The site on this Pseudomonas NTF2 fold immunity protein posed a mixed chemical problem: acidic side chains lay beside hydrophobic helix surfaces and loops with exposed backbone. The binder, a 116-residue nanobody, had to accommodate all three.

Target sequence: MSDALTVLKDFMTEMNEWENEYYDLLMKHIECGEDTELIDDQYIEKLKTILERHVLNVGKNYRKLISLNSGSPTTYNFERDVIKPIESTPKQITSLHQQSVGFKNEFKITLKKLEATWKISNRQLLDENDKWYPASI

Starting nanobody: EVQLVESGGGQVETGGSLRLSCQASGSLSSFRRLAWFRQRPGKEREFVATIASSGDNTTYGSSVKGRFTISRDNAKSTVYLQMNSLKPEDTAVYYCYALELKGNSWGQGTQVTVSS

Co-folded model of the target and the binder:
């Protein structure tokens, strides 16, 4: 497994944990009529740490810090989902990410090497017309 | 106390779309979150979607993620649920929910029926 695929695995694992925890806490507070603002603040900070470690801050890659878009089943799960590397150069690796549950979306995730560190640079979604469109992280 | 009134329910065929609205009786600035829940026949009430007061923070339940979209219009004190690609299992009473600084409020519900 390349260093880039190790970064992708770590990112997906950390995002899976983040999304599961946030969703569960959010649901518990909403159902009990309890305030959610402190949970949102806490999970913005946790998400920021994940993104800064694994994702290039370009374009709209950090937009999730505003939306905290989440749900169940989770967006990323390295053990559940199918990851297929499809293009590779010394400085850029692209993998297919195929969700095995829910909507079963198919994405392309591109990582770039900067100075010795691999980070996610962008994601694309395959639409219903078999065209690739930019997708947020 | 805040009053919530849902509308936009009705009967639609599988694959169709509906847009639900929830009108709040006061300023949306008093709400921490607005949400939609639903109760399917013979089932417990379940979470559908929620949106924070900022309008940017959204979360969706597993059965609707990618098909439904929650949004809000603060000027109209209204929350929306756009429901696309509807299935018979989406047949339910849909309830609007508001989480206030102290307490919460529920609407009376609107029926959505998705026929085969």
């Amino acid at each position: 497994m390349s260093d880039a695929l190790t970064v992708l695995k770590d990112f997906m694992t950390e995002m899976n944990e983040w999304e599961n925890e946030y969703y569960d806490l959010l649901m518990k507070h909403i159902e009990c009529g309890e305030d959610t603002e402190l949970i949102d603040d806490q999970y913005i900070e946790k998400l920021k740490t994940i993104l800064e470690r694994h994702v290039l801050n370009v374009g709209k890659n950090y937009r999730k810090l505003i939306s905290l878009n989440s749900g169940s089943p989770t967006t990323y799960n390295f053990e559940r989902d199918v990851i297929k590397p499809i293009e590779s150069t010394p400085k850029q690796i692209t993998s297919l990410h195929q969700q095995s549950v829910g909507f079963k979306n198919e994405f392309k995730i591109t990582l770039k090497k900067l100075e010795a560190t691999w980070k996610i640079s962008n994601r694309q979604l395959l639409d219903e017309n078999d065209k690739w469109y930019p997708a947020s992280i | 106390e805040v009053q919530l009134v849902e509308s936009g329910g009705g009967q639609v065929e599988t694959g169709g779309s509906l847009r639900l609205s929830c009108q709040a009786s006061g300023s949306l600035s008093s709400f921490r979150r607005l949400a939609w829940f639903r109760q399917r026949p013979g089932k417990e009430r379940e979470f559908v979607a929620t949106i924070a007061s900022s309008g940017d923070n959204t979360t969706y339940g597993s059965s609707v993620k990618g098909r439904f979209t929650i949004s809000r219009d603060n000027a109209k004190s209204t929350v929306y649920l756009q429901m696309n690609s509807l299935k018979p299992e989406d047949t339910a009473v849909y309830y609007c929910y508001a989480l206030e600084l102290k307490g919460n409020s529920w609407g009376q519900g609107t029926q959505v029926t998705v026929s085969s």

Structures and outcomes were computed rather than measured, with every effect resting on an assessment of a predicted interface. Numbering is sequential along each chain, not by an antibody scheme. Each step edited the baseline, the best binder so far, and only improvements were carried forward.

## Step 1

The predicted effect of T50→F + D56→L + Y97→W on binding was strongly negative. Binder T50 in CDR2 and Y97 in CDR3 had both rested against target I30, with Y97 hydrogen-bonding its backbone, while binder D56 met target I66. The variant could not be placed reliably. Larger rings may have crowded I30, but no edit was isolated.

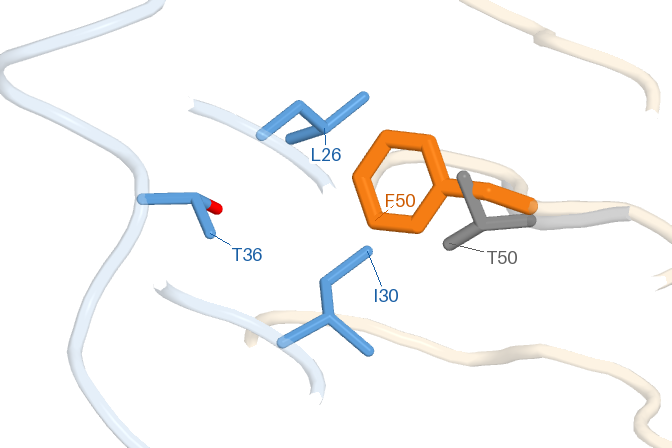
T50→F overlaid on the baseline pose near target L26, I30 and T36, with the old side chain gray, the new one orange and target residues blue. Here and below, any dashes link polar atoms that lie close in one sampled model; the text follows the consensus of the predictions, so the two can differ.

## Step 2

With N104→R, the modelled interaction lost strength against the baseline. The CDR3 asparagine had only grazed target G33. Arginine added length and positive charge, but the variant's position on the target was uncertain, so contacts could not explain the loss.

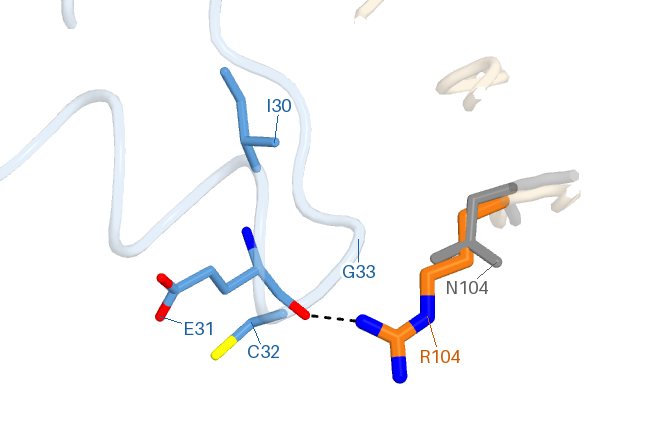
N104→R beside target I30, E31, C32 and G33.

## Step 3

After A52→P + G103→T + N104→F, the predicted interaction suffered badly. Neither binder A52 nor G103 had made steady contact, and N104 had been marginal. No dependable binding geometry emerged. Adding proline to CDR2 or removing glycine from CDR3 may have distorted the loops.

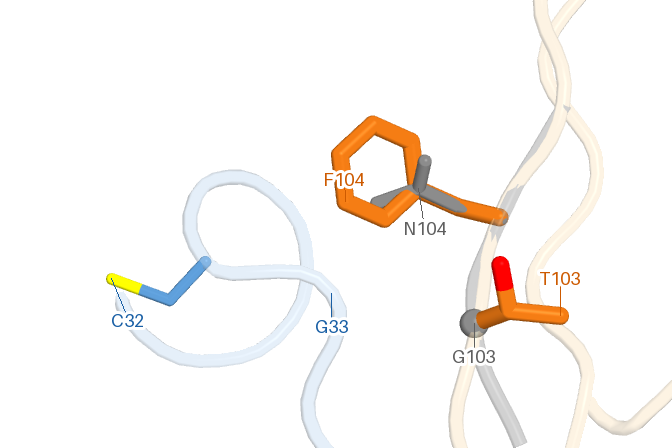
N104→F + G103→T overlaid on the baseline pose near target C32 and G33.

## Step 4

Predicted affinity after D56→E + N57→G + T58→N was greatly reduced. This CDR2 stretch had lain along target I66, S67 and L68. Binder N57 had hydrogen-bonded target Y22, and binder T58 had paired backbone to backbone with target S67. The variant found no convincing placement, possibly because glycine removed a contacting side chain and loosened the strand.

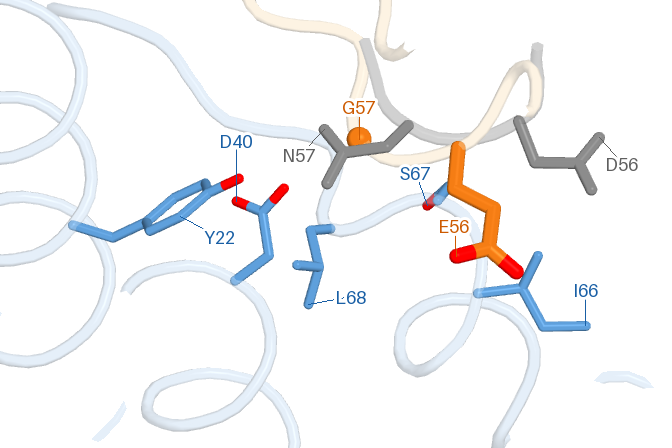
N57→G + D56→E overlaid on the baseline pose near target Y22, I66, S67 and L68.

## Step 5

With D56→E alone, binding was expected to decrease relative to the baseline. The aspartate had leaned on target I66, and the variant's placement was unresolved. Glutamate kept the charge and added a methylene, suggesting that a longer acid fitted this spot poorly.

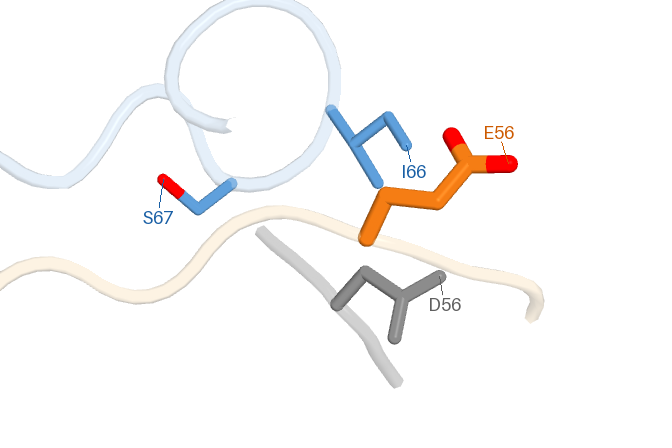
D56→E overlaid on the baseline pose near target I66 and S67.

## Step 6

The computed effect of R33→H + N57→H + T58→S on binding was negative. Binder R33 in CDR1 had lain across target L26 and I30, hydrogen-bonded Y22 and T36, and formed a salt bridge with D40. Histidine, shorter and mostly neutral, probably could not do all this. However, the CDR2 residues along target S67 changed too, and the new complex was too uncertain to interpret.

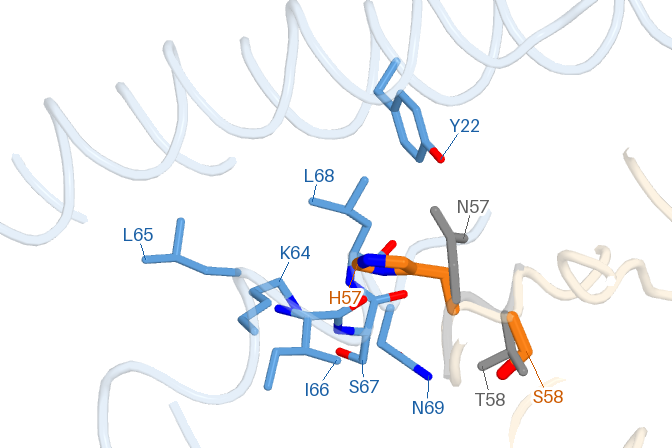
N57→H + T58→S overlaid on the baseline pose near target Y22, S67, L68 and N69.

## Step 7

With D56→T + N57→Y + N104→R, the modelled interaction gained strength, and this variant became the baseline. Binder T56 now hydrogen-bonded the backbone of target I66. Binder Y57 gave up the asparagine's bond to target Y22 but spread across D40, I44, I66, S67 and L68, a partly hydrophobic patch suited to an aromatic ring. Binder R104 bonded to the backbone of target E31.

Nearby, binder T58, Y60 and K65 gained hydrogen bonds to the backbone of target S70, S72 and P73, respectively. Since N104→R alone had been unfavorable, the gain plausibly depended on the CDR2 edits, though neither was isolated.

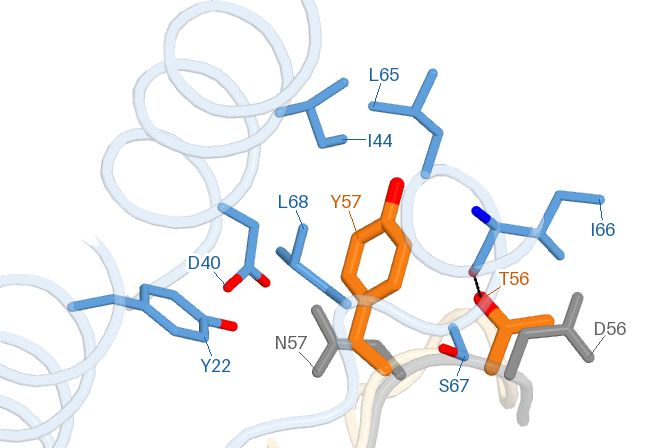
N57→Y + D56→T among target Y22, D40, I44, I66, S67 and L68.

## Step 8

After T59→N, the predicted interaction suffered severely. Binder T59 had nestled against target Y23, L26 and S70 while hydrogen-bonding S70, a setting suited to threonine's methyl and hydroxyl. The variant had no reliable placement. The more polar, differently shaped amide probably could not fill both roles.

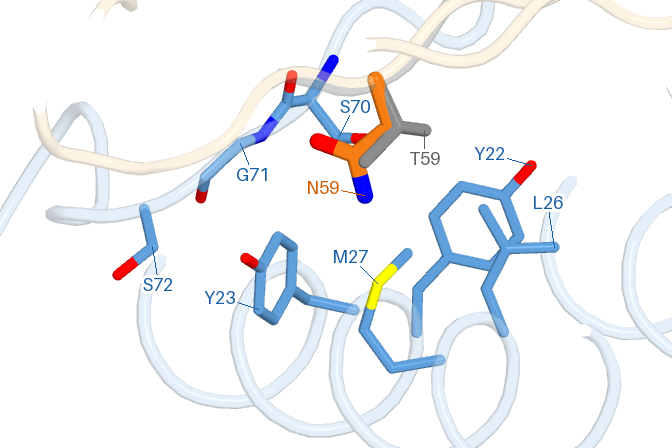
T59→N overlaid on the baseline pose near target Y23, L26 and S70.

## Step 9

Computed affinity after R32→Y + R33→Y + T59→S fell sharply. Binder R32 had formed salt bridges with target D35 and E37, and binder R33 with target D40. Tyrosines could not supply those charges, and serine lacked the threonine methyl. Any of these losses may have mattered, as the new geometry remained unresolved.

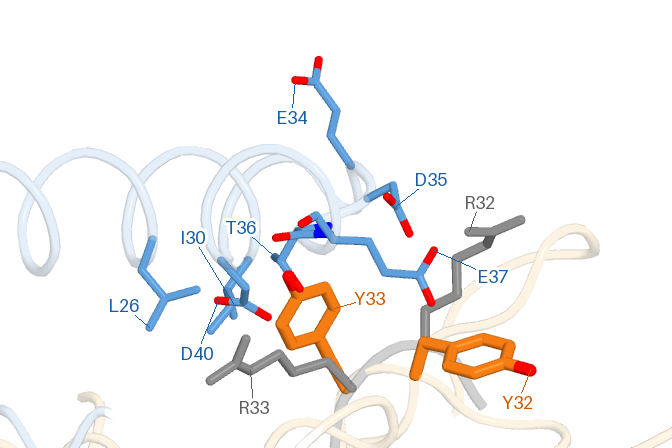
R33→Y + R32→Y overlaid on the baseline pose near target D35, T36, E37 and D40.

## Step 10

With G55→K, binding was expected to increase, and the edit joined the baseline. Neither residue at this CDR2 position touched the target steadily. Elsewhere, binder R33 regained a hydrogen bond to target Y22 and lost contact with I30. Lysine may have restrained the loop or complemented the site's negative charge from a distance, but no contact of its own explained the gain.

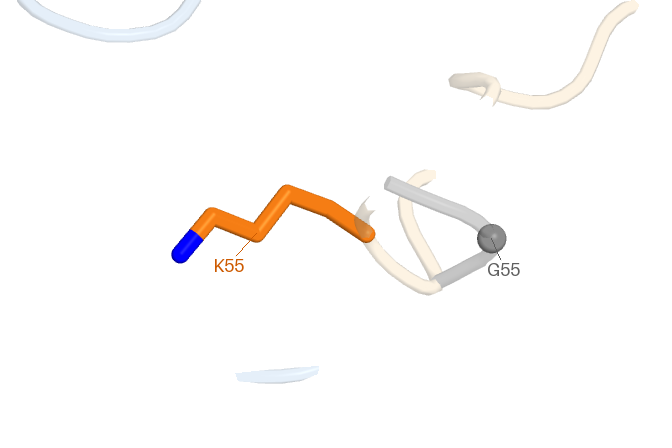
G55→K, with no target residue near enough to be drawn.

## Step 11

The predicted effect of L101→K on binding was about neutral, so the baseline stood. The CDR3 leucine had made no lasting contact, and lysine merely brushed target D35. Binder R33 lost its hydrogen bond to target T36. Placing a positive charge near an acid was apparently not enough.

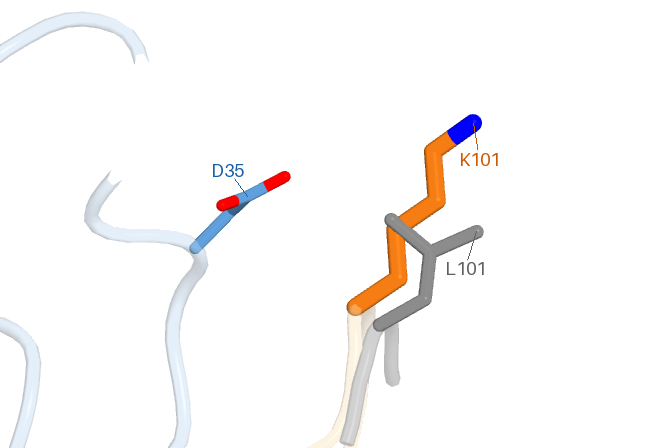
L101→K near target D35.

## Step 12

With L99→I + L101→Y + R104→N, the modelled interaction weakened. Binder I99 kept leucine's contacts with target G33 and E34 and added I30, while binder Y101 made no steady contact. Binder N104 lost the bond to target E31. In CDR1, R33 returned to target I30 but lost its bond to Y22, and binder R32 lost its salt bridge to target E37. The extra hydrophobic contact seemingly did not repay the polar losses.

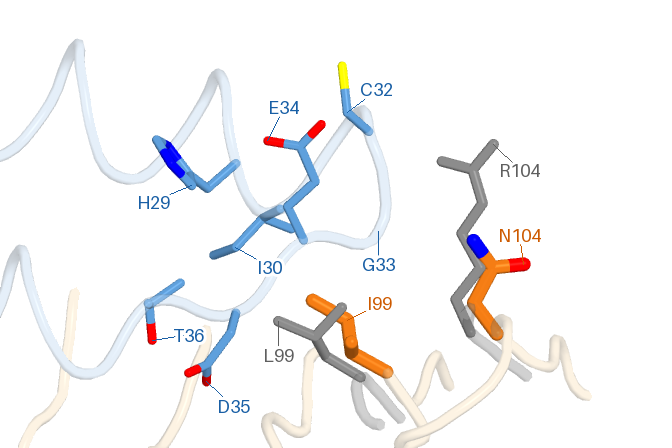
L99→I + R104→N near target I30, G33, E34 and D35.

## Step 13

After T50→D + T56→S + R104→K, the computed interaction suffered heavily. Binder T50 had touched target I30, while binder T56 and R104 had bonded to the backbone of target I66 and E31. The variant could not be positioned with confidence. A carboxylate against hydrophobic I30 was a plausible cause, though the two milder edits may have contributed.

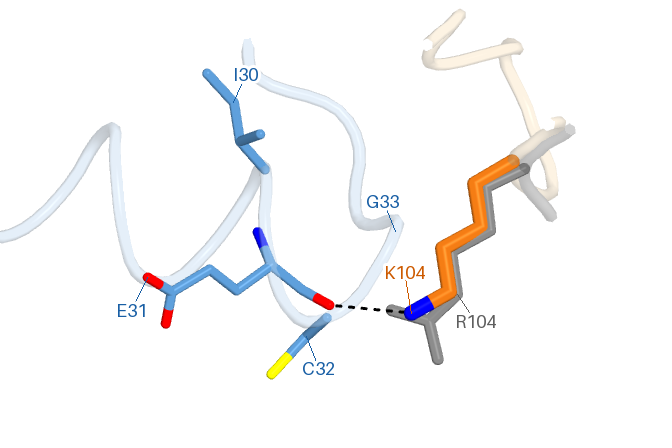
R104→K beside target I30, E31, C32 and G33.

## Step 14

Predicted affinity after R32→K + T56→W + L99→E was much reduced. Binder K32 kept the salt bridge to target D35 but not E37. Binder W56 only skimmed target I66 and S67, without threonine's hydrogen bond. Binder E99 brought a negative charge close to target D35, presumably causing repulsion, and binder R33 lost its bond to target Y22. The separate costs remained unknown.

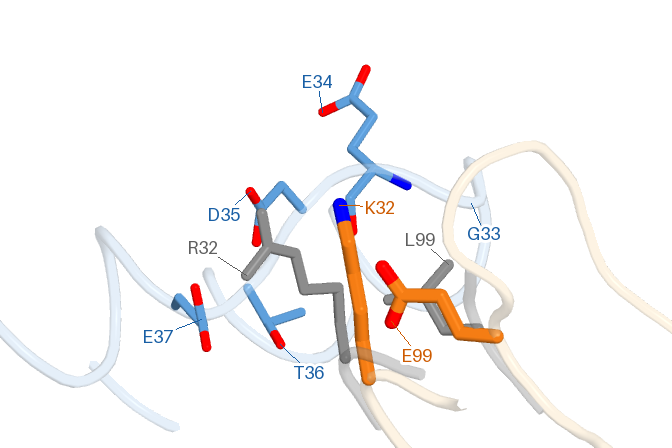
L99→E + R32→K near target G33, E34, D35 and E37.

## Step 15

With Y57→R, binding was expected to fall far below the baseline. Arginine formed salt bridges with target E37 and D40 but gave up tyrosine's contacts with I44 and I66. Binder R33 and T58 lost hydrogen bonds to target Y22 and N69, and binder L99 left target E34, although R33 regained target I30. This single edit suggested that the ring's broad coverage was worth more here than additional charge pairing.

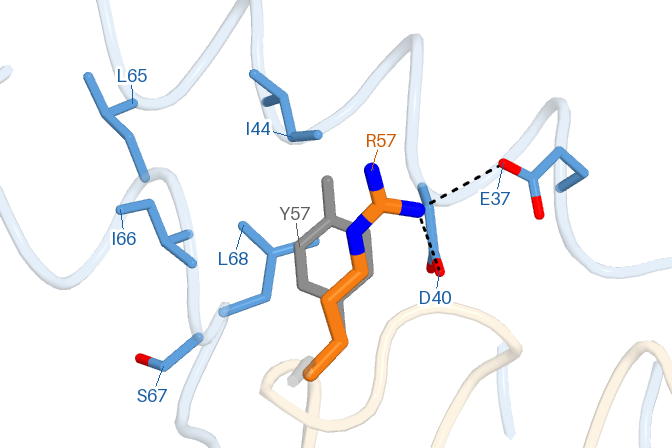
Y57→R among target E37, D40, I44, I66 and L68.

## Step 16

The modelled effect of R32→G + Y97→F + R104→L on binding was negative. Glycine forfeited the salt bridges to target D35 and E37. Phenylalanine stayed against target I30 but, lacking a hydroxyl, no longer bonded its backbone. Leucine lost the bond to target E31 and made only glancing contact with I30 and G33. Each edit removed a polar link, so none could be singled out.

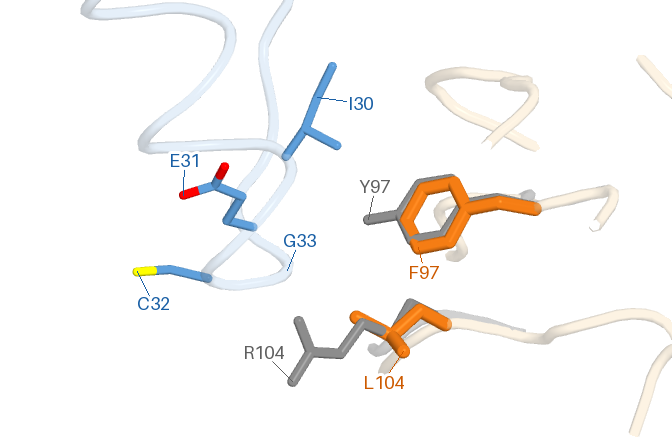
R104→L + Y97→F near target I30, E31 and G33.

## Step 17

With R32→W + R33→H + R104→N, the predicted interaction lost much of its strength. The binder's CDR1 arginines had paired with target D35, E37 and D40, and its R104 had reached the backbone of target E31. No trustworthy arrangement emerged. As in step 9, stripping positive charge from opposite the acidic patch was a likely contributor.

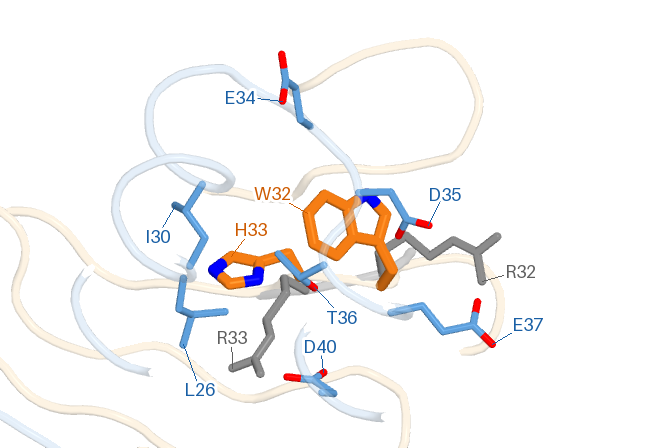
R33→H + R32→W overlaid on the baseline pose near target D35, T36, E37 and D40.

## The resulting design

The best design came from step 10 and carried G55→K + D56→T + N57→Y + N104→R. Its predicted binding was far better than that of the starting nanobody, with moderate confidence in the modelled interface.

Final sequence: EVQLVESGGGQVETGGSLRLSCQASGSLSSFRRLAWFRQRPGKEREFVATIASSKTYTTYGSSVKGRFTISRDNAKSTVYLQMNSLKPEDTAVYYCYALELKGRSWGQGTQVTVSS

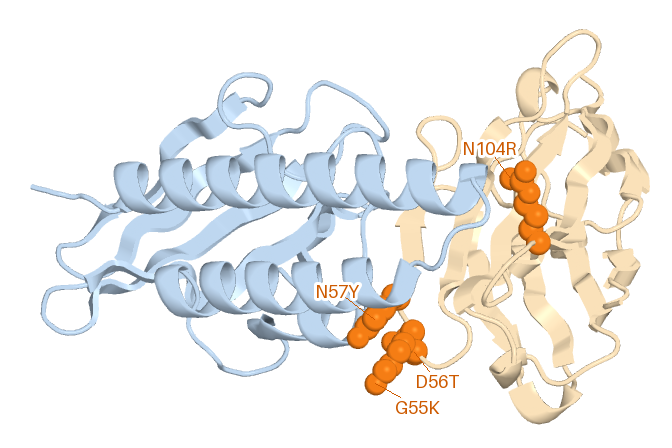
The whole final complex, with the target pale blue, the binder pale orange and side chains differing from the start as orange spheres.

## What the predictions favored

The predictions favored a binder whose CDR2 and adjoining framework paired with the target backbone from S67 to S72, through binder T58, Y60 and S62. Around that pairing, they preferred a small hydrogen-bonding threonine at binder position 56, tyrosine at 57 covering target I44 and I66, and threonine at binder 59 against target Y23 and L26. Lysine at binder 55 helped without steady contact.

Arginines at binder 32 and 33 matched target D35, E37 and D40. Binder F37, T50 and Y97 surrounded target I30 with uncharged side chains, while binder L99 met target G33 and E34. Support for these choices came from contacts or combined edits only. Binder R104 reached the target backbone alongside the CDR2 changes, but was unfavorable alone.

The designs to avoid, by these predictions, replaced the CDR1 arginines, put bulk or charge against target I30, or brought an acid near target D35. The clearest warnings came from single edits, with arginine at binder 57 and asparagine at 59 both costly where the original side chain met hydrophobic surface.